# Fitting a minibinder to the sheet and loops of a putative Rpb8

A phenylalanine lay exposed on one strand of the target, putative Rpb8-PA from Monocercomonoides exilis, with a binder helix and strand gathered around its ring. From there the site ran past a glycine-rich loop to a second phenylalanine and several charged side chains. The binder was a 64-residue miniprotein.

Target sequence: MSTRAIISDIFLVTAVDSEGKRFKSVSRIEAKSDSFDFRLRLDYNCDIYNLPLGQSFSLAISPITDETLIPSYDYVMSGTVFKEEFEKPDKLVLYASFGGLLMELVGLAPHLEKIVQDDEIYLLIKKI

Starting binder: MEKIVKGNRVILRSPGFELIAEVKELKDSVDVNFIEAPSPMELTLTKKQFKILLKTFPGYEFIN

A model of the two together, with the target as the first chain:
């Protein structure tokens, strides 16, 4: 049986390092998704991967206990959700840290409510 | 009440880079202002959320 990602969508990079680049090995992207209207701000290791402005990519989030998706993706990191809050009644903001690489993910509550504070997750990226 | 912030700033250590945040402990929360980070960000975290954030780093150190 194939794995079940908690989140899976296609994103488009809309900005790269828009507030400058503090660290050589870290870039911060902003991206928006096609299907579920997610908005993403994500730090990633740009020594080993490249997400330039205008790049489309597939993003998935899976529980740390599920490694079945990993072989299908190009860039994988693991981390912990440290905060989840409502931006408004139907919108959640989820914050995670992947060993210090930070993520802010905004989306509709039905899409994000399965992920809770202190959850350990994989973030998985492949270019499309 | 347990005090968890031991200074005005915290150095958060990651492989290949370090973040610096200004921190202020309030009654039920911690204000965190990332001043040296890939992106500037200000968050208000519960004390539990702050502890979760800290443990995601290999090391950290409070300073004044």
């Amino acid at each position: 049986m194939s794995t079940r990602a908690i989140i899976s969508d296609i994103f488009l990079v809309t900005a790269v390092d828009s507030e400058g680049k503090r660290f050589k090995s870290v870039s911060r992207i902003e991206a928006k998704s096609d299907s579920f209207d997610f908005r993403l701000r994500l730090d990633y290791n740009c020594d080993i991967y490249n997400l330039p402005l205008g790049q489309s990519f597939s993003l998935a989030i899976s529980p740390i206990t599920d490694e079945t998706l990993i072989p299908s993706y190009d860039y994988v990191m693991s981390g912990t959700v440290f905060k989840e809050e409502f931006e408004k009644p139907d919108k959640l903001v989820l914050y995670a840290s992947f060993g210090g690489l930070l993520m802010e993910l905004v989306g509709l509550a039905p899409h994000l409510e399965k992920i809770v504070q202190d959850d350990e997750i994989y973030l998985l990226i492949k270019k499309i | 009440m347990e005090k968890i912030v031991k200074g005005n700033r915290v150095i958060l250590r990651s492989p290949g880079f370090e973040l610096i945040a200004e921190v202020k402990e309030l009654k039920d929360s911690v204000d965190v202002n990332f001043i040296e980070a890939p992106s500037p960000m200000e968050l208000t975290l519960t004390k539990k959320q702050f502890k979760i954030l800290l443990k995601t780093f290999p090391g950290y150190e409070f300073i004044n």

Every structure and change in binding described here was computed, and none was measured in the lab. Each variant was built on the current lead, the best design up to that point, and compared with it. Replacements always refer to the binder.

## Strand 2 and the end of the helix

The first variant combined F17->L, E18->R and Q49->T. On strand 2, F17 had nestled against target F23, V26, G100 and L101, while E18 only grazed target F23. On the helix, Q49 had touched target F82 and K83 and hydrogen-bonded to Q117. After these replacements, the binder showed a large loss in predicted affinity relative to the current lead. No reliable pose emerged. Shrinking two contact residues may have loosened both ends of the interface, but their effects could not be separated from the charge reversal.

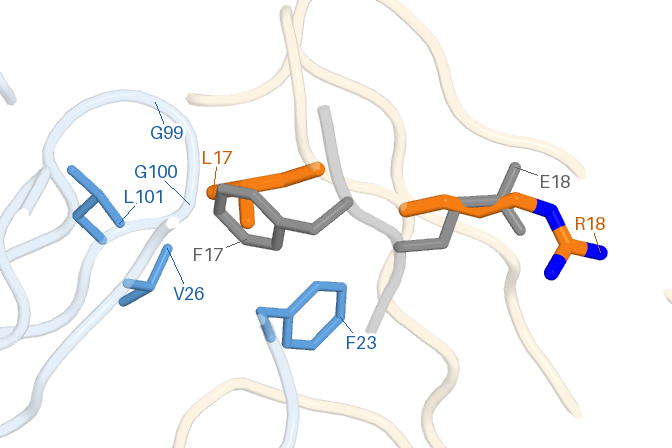
F17->L and E18->R near target F23, V26, G100 and L101, with old side chains in gray, new ones in orange and target residues in blue. Here and below, any dashes link polar atoms that lie close in one sampled model; the text goes by what most predictions agree on, which may be fewer bonds.

T56->V altered a helix residue that had rested on target S97 and hydrogen-bonded to it. Following this replacement, the binder was predicted to bind much less tightly. It could not be placed on the target with confidence. Valine is nearly the same shape as threonine but has a methyl in place of the hydroxyl, so the missing hydrogen bond was the likely cause.

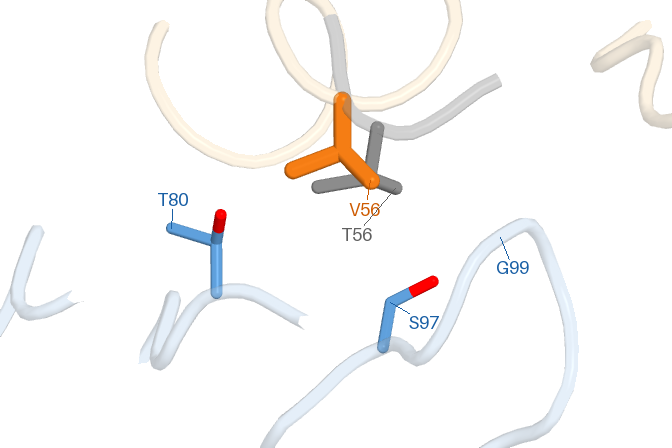
T56->V beside target T80, S97 and G99.

F17->W enlarged the ring that sat among target F23, V26, G100 and L101. Introducing it gave a decline in modelled binding. Tryptophan kept the other partners but lost target G100, and binder I35 gained a backbone hydrogen bond to target R22. The double ring probably fitted less snugly beside the glycine loop.

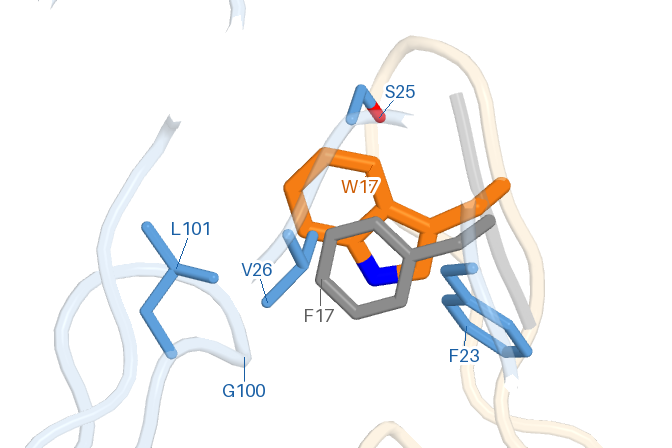
F17->W among target F23, V26, G100 and L101.

F17->N, E18->S and I35->L came together. F17 had occupied the same nonpolar patch, while E18 and I35 had merely brushed target F23 and R22, respectively. Checked in silico, the variant looked like a major downgrade. Its placement was uncertain. A small polar amide seemed a poor substitute for a ring among hydrophobic neighbors, although the other replacements may have contributed.

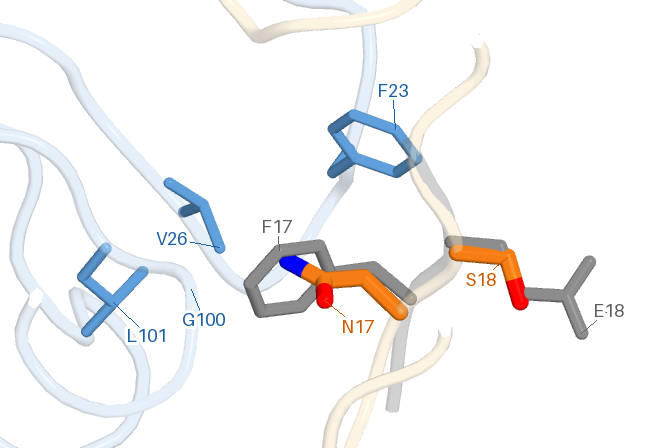
F17->N and E18->S near target F23, V26, G100 and L101.

## The helix and the loops

F34->M, L53->M and T56->E changed the residues lying against target L102, F82 and S97, respectively. Judged against the current lead, this variant's predicted hold was far looser. No dependable complex formed in the model. Two flexible methionines may have packed less well, and glutamate, like valine before it, lacked threonine's short-reaching hydroxyl.

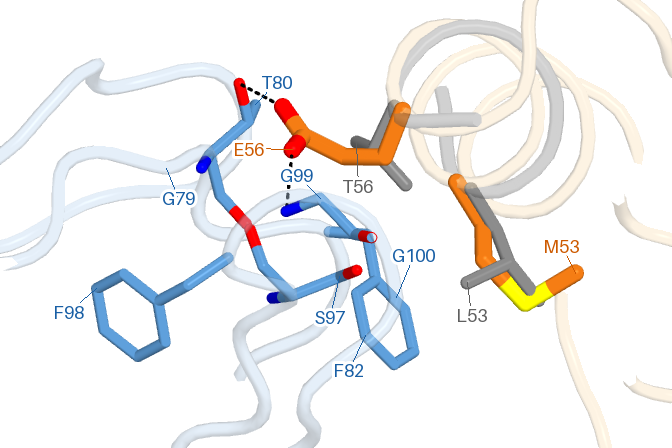
T56->E and L53->M near target T80, F82, S97 and G99.

F57->S replaced the ring just beyond the helix, which had lain over target G100. Afterward, computed affinity fell far below that of the current lead. The binding pose was no longer well defined. Glycine has no side chain, so its backbone offers a flat surface that an aromatic ring can cover, and serine was presumably too small to do so.

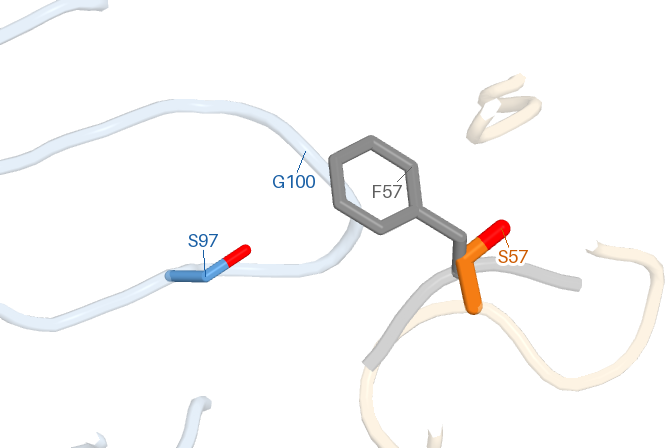
F57->S beside target S97 and G100.

The next variant carried S39->W, Q49->D and F57->Q. Loop residue S39 had hydrogen-bonded to target R28 and R41, Q49 had contacted target F82, K83 and Q117, and F57 had covered target G100. With these replacements, the binder was expected to bind much less tightly. The model settled on no trustworthy arrangement. Crowding beside the arginines, shortening residue 49 and removing the ring at 57 were all plausible causes.

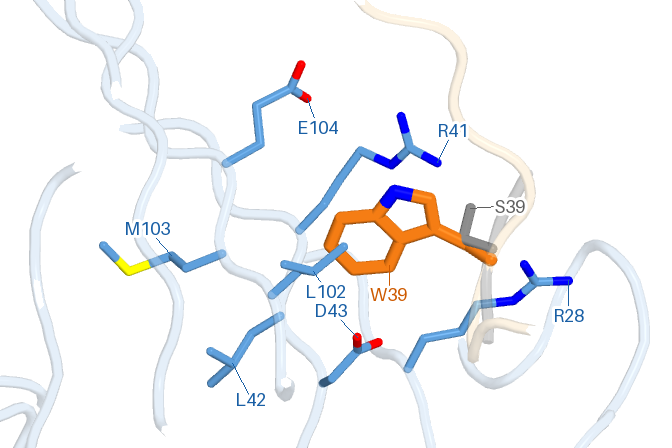
S39->W near target R28, R41, D43 and L102.

G16->D added a charged side chain to a loop position that had only skimmed target S25. The result was a decline in predicted binding. Aspartate made no lasting contact with the target, so the contacts explained little. The loop may have depended on backbone angles that glycine adopts most easily.

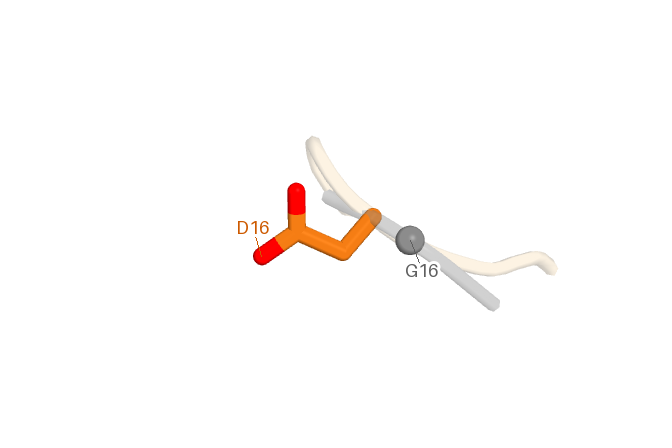
G16->D, with no target residue close enough to be drawn.

F17->N, M41->D and Q49->W altered the residues facing target F23 and V26, target L102, and target F82, K83 and Q117, respectively. In silico, this looked like a severe downgrade. No convincing pose was found. Two hydrophobic contacts had become polar and a hydrogen-bonding amide had become a bulky ring, any of which could have unsettled the fit.

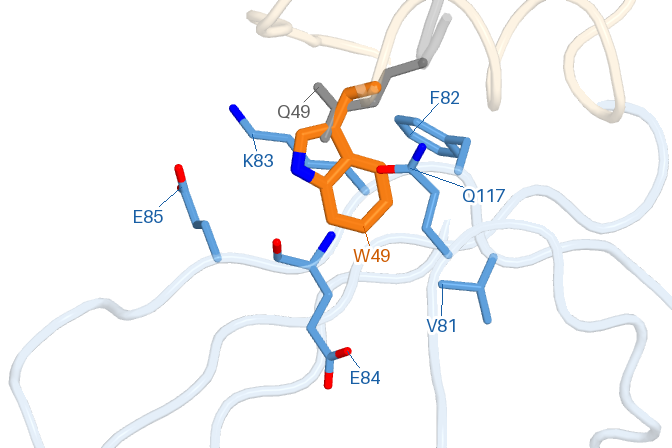
Q49->W near target F82, K83 and Q117, with the variant laid onto the earlier design's pose.

## Strand 3 and the F82 patch

E36->R reversed a charge on strand 3, where glutamate had made only glancing contact with target R22 and F23. Against the current lead, the modelled hold was neither firmer nor looser. Arginine leaned on target F23 but brought its positive charge close to R22. These effects may have cancelled, or both may have been minor at the interface rim. The replacement was not kept.

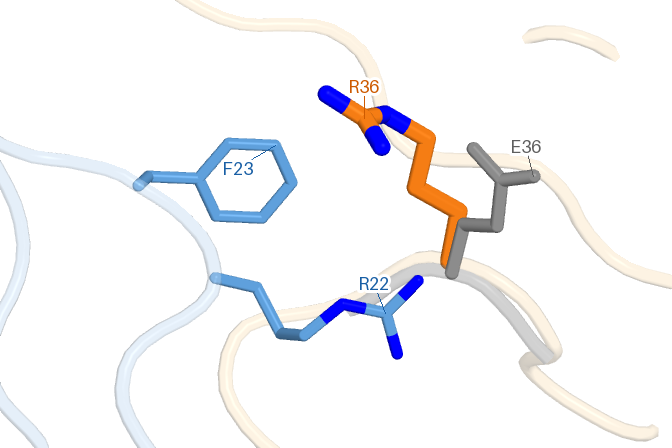
E36->R beside target R22 and F23.

E18->D, L45->E and F57->Y followed. E18 had been at the fringe of target F23, L45 on strand 4 had pressed against target F82 and K83, and F57 had lain on target G100. After these replacements, predicted affinity dropped sharply relative to the current lead. The pose was unresolved. Placing a carboxylate against target F82 seemed the likeliest problem, though this variant could not single it out.

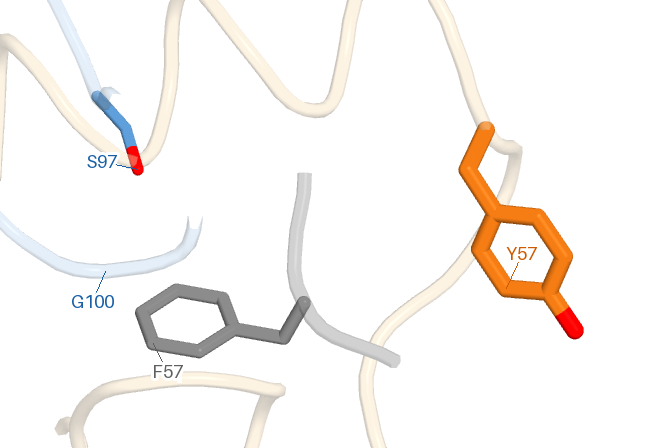
F57->Y near target S97 and G100, with the variant laid onto the earlier design's pose.

E36->F returned to the position that lightly touched target R22 and F23. Following this replacement, the binder was predicted to bind about as tightly as the current lead. The ring settled against both residues, yet the added contact brought no evident benefit, and it was not kept. With acidic, basic and aromatic side chains performing alike, this position appeared to matter little.

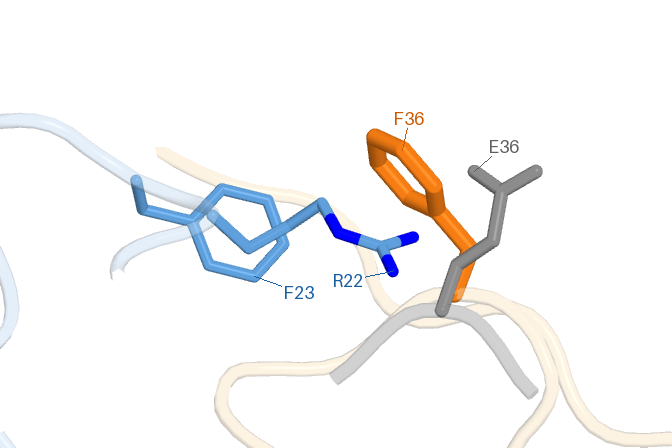
E36->F beside target R22 and F23.

Q49->D was then tried alone, replacing the glutamine that touched target F82 and K83 and hydrogen-bonded to Q117. Introducing it lowered computed binding. Aspartate kept a hydrogen bond to target Q117 but lost the packing against all of those residues. Glutamine's length therefore seemed to count as well as its polar tip.

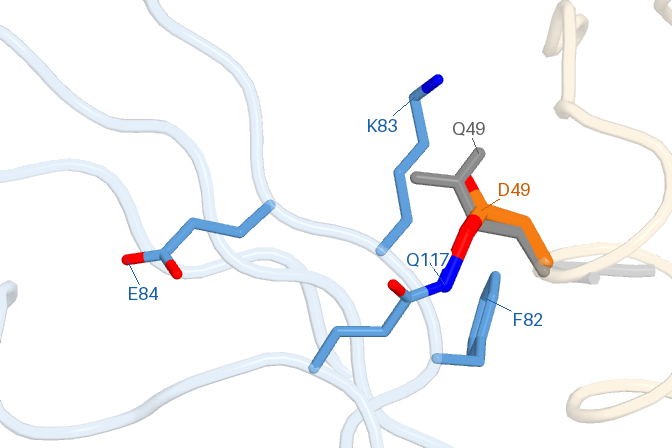
Q49->D among target F82, K83 and Q117.

## The F23 patch and the periphery

L19->Y changed a strand 2 residue whose only partner had been target F23. Checked in silico, it looked like an upgrade. Tyrosine kept that contact, reached target L102 and hydrogen-bonded to target D43. Nearby, binder P38 moved off target V26 and D43 onto R28, against which binder S39 no longer packed. Tyrosine probably suited this spot because its ring could join the hydrophobic residues while its hydroxyl satisfied a carboxylate. This variant became the current lead.

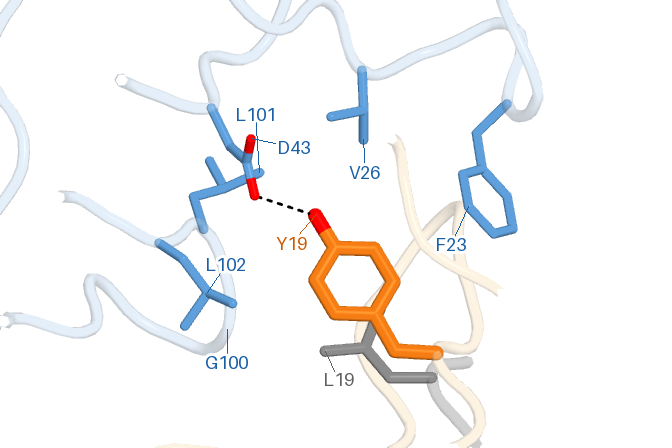
L19->Y among target F23, V26, D43 and L102.

V5->P altered a loop residue with no steady contact to the target. Compared with the current lead, which now carried Y19, the predicted hold was looser. Proline made no contact either, and binder M41 picked up packing against target L102, which did not explain the loss. Proline may have strained the binder's own backbone.

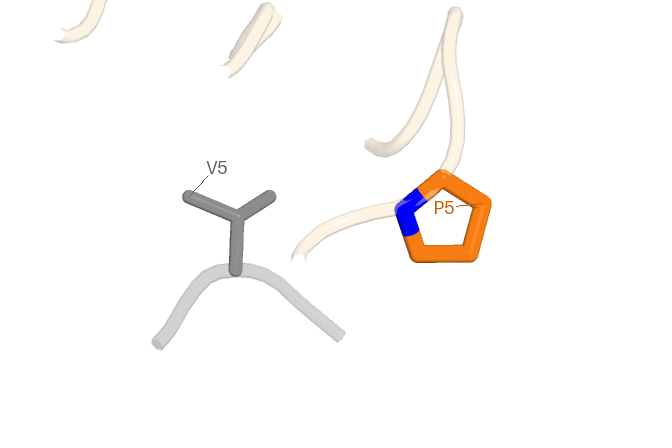
V5->P, with the old binder laid onto the new pose and no target residue close enough to be drawn.

R9->K, I35->T and I63->V changed positions on strands 1, 3 and 5, none in regular contact with the target in the current lead. After these replacements, the binder showed a gain in predicted affinity. T35 just grazed target R22, the other two stayed clear, and binder E36 lost its packing against R22. These contacts did not account for the gain, and no one replacement could be credited. All three were carried forward.

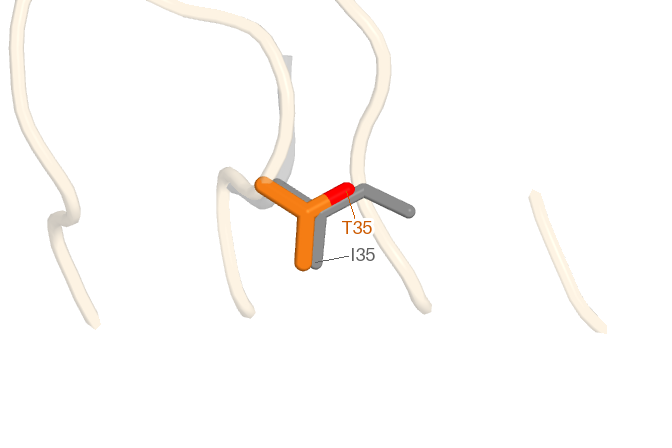
I35->T, with no target residue close enough to be drawn.

## Around the glycine loop

V5->I, F17->Y and P38->D were combined next. V5 had stood away from the target, F17 had sat among target F23, V26, G100 and L101, and P38 had rested on target F23 and R28. Following these replacements, the binder was expected to bind far less tightly. Its position on the target became uncertain. A hydroxyl at 17 may have lacked room or a partner, and losing proline may have slackened the loop at 38.

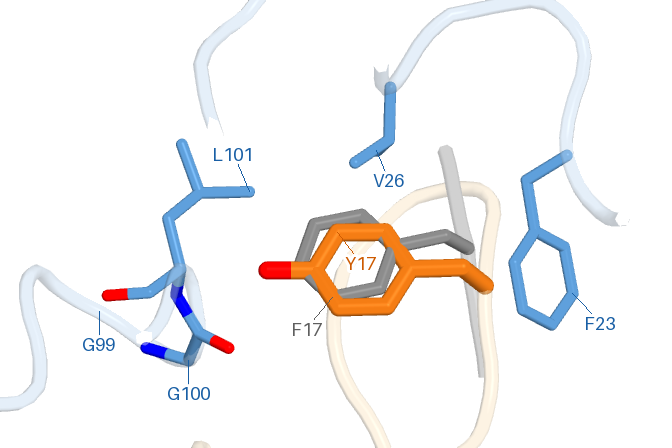
F17->Y among target F23, V26, G100 and L101.

S14->T, G16->L and F57->K all lay toward the same side of the site. S14 had hydrogen-bonded to the backbone of target G99, G16 had lightly touched target S25, and F57 had covered target G100. Introducing them gave a steep decline in modelled binding. No credible pose remained. Losing the glycine at 16 and the ring at 57 had each been unfavorable alone, so both were suspects, while threonine's role was unknown.

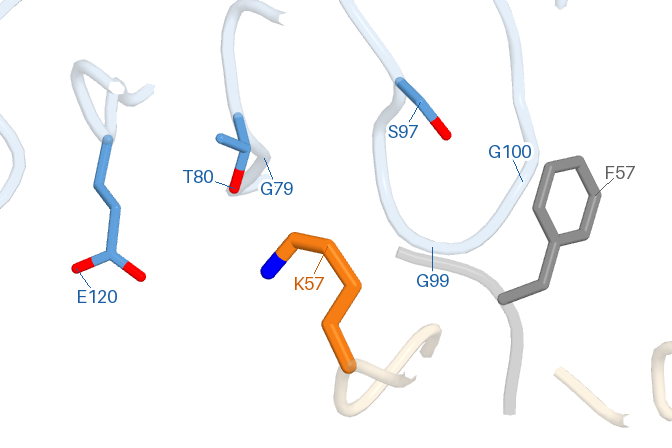
F57->K near target T80, S97, G100 and E120, with the variant laid onto the earlier design's pose.

P15->I, T35->I and F57->Y came as a set. P15 had made no steady target contact, T35 had skimmed target R22, and F57 had lain against target G100. In silico, this looked like an upgrade over the current lead. I15 stayed clear of the target, and the restored I35 still only brushed target R22. Y57 kept the ring on target G100 and added a hydrogen bond to its backbone. That bond was a plausible source of the gain, but it was never isolated, and the same tyrosine had appeared in the unfavorable variant with E18->D and L45->E. All three replacements were kept.

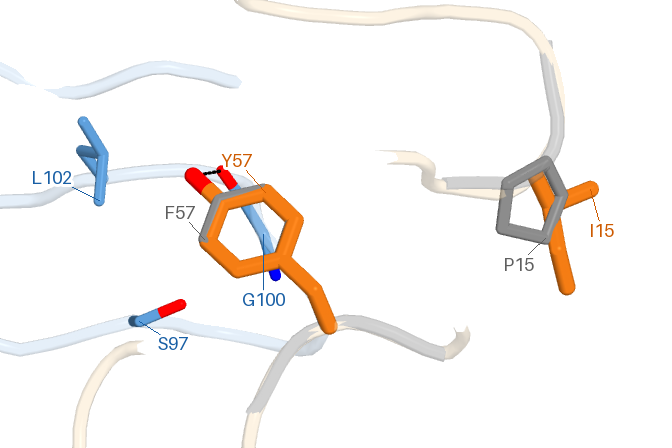
F57->Y and P15->I, shown with target S97, G100 and L102.

## The assembled interface

That variant was the best overall, with a confidently modelled interface and much stronger predicted binding than the starting design. It carried R9->K, P15->I, L19->Y, F57->Y and I63->V, while position 35 had returned to isoleucine.

Final binder: MEKIVKGNKVILRSIGFEYIAEVKELKDSVDVNFIEAPSPMELTLTKKQFKILLKTYPGYEFVN

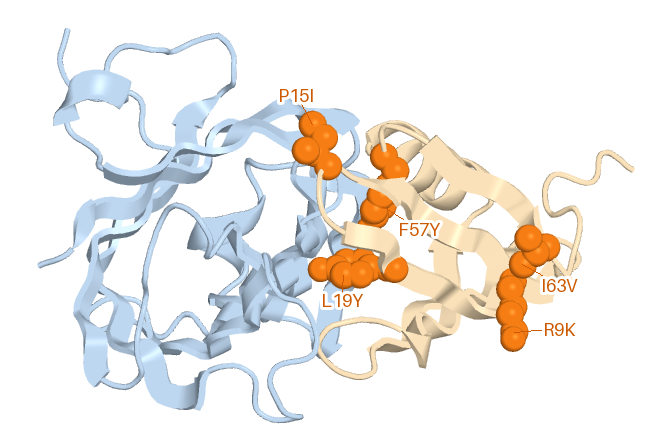
The whole final complex, with the target in pale blue, the binder in pale orange and side chains that differ from the start as orange spheres.

The predictions favored nonpolar cover for target F82, supplied by binder L43, L45, I52 and L53, alongside a backbone hydrogen bond from binder T44 to target K83. Across the site, they favored phenylalanine at binder position 17, against target V26, G100 and L101, and tyrosine at 19, joining target F23 and L102 to D43. Binder F34 on target L102 and the P38 to P40 loop beside target R28 and R41 persisted, although their roles were never tested singly.

Around the glycine loop, the predictions favored an aromatic ring at binder 57, possibly best as tyrosine, and threonine's hydroxyl at 56 for target S97. Binder S14 kept its bond to the backbone of target G99. Position 49 preferred glutamine, long enough to pack while bonding to target Q117, whereas 36 tolerated very different side chains.

The changes to avoid, by these predictions, were enlarging the ring at binder 17, removing the ring at 57 or the hydroxyl at 56, shortening 49, and placing aspartate at 16 or proline at 5. Charges on the hydrophobic contact positions also looked unfavorable, though that evidence came only from combined replacements.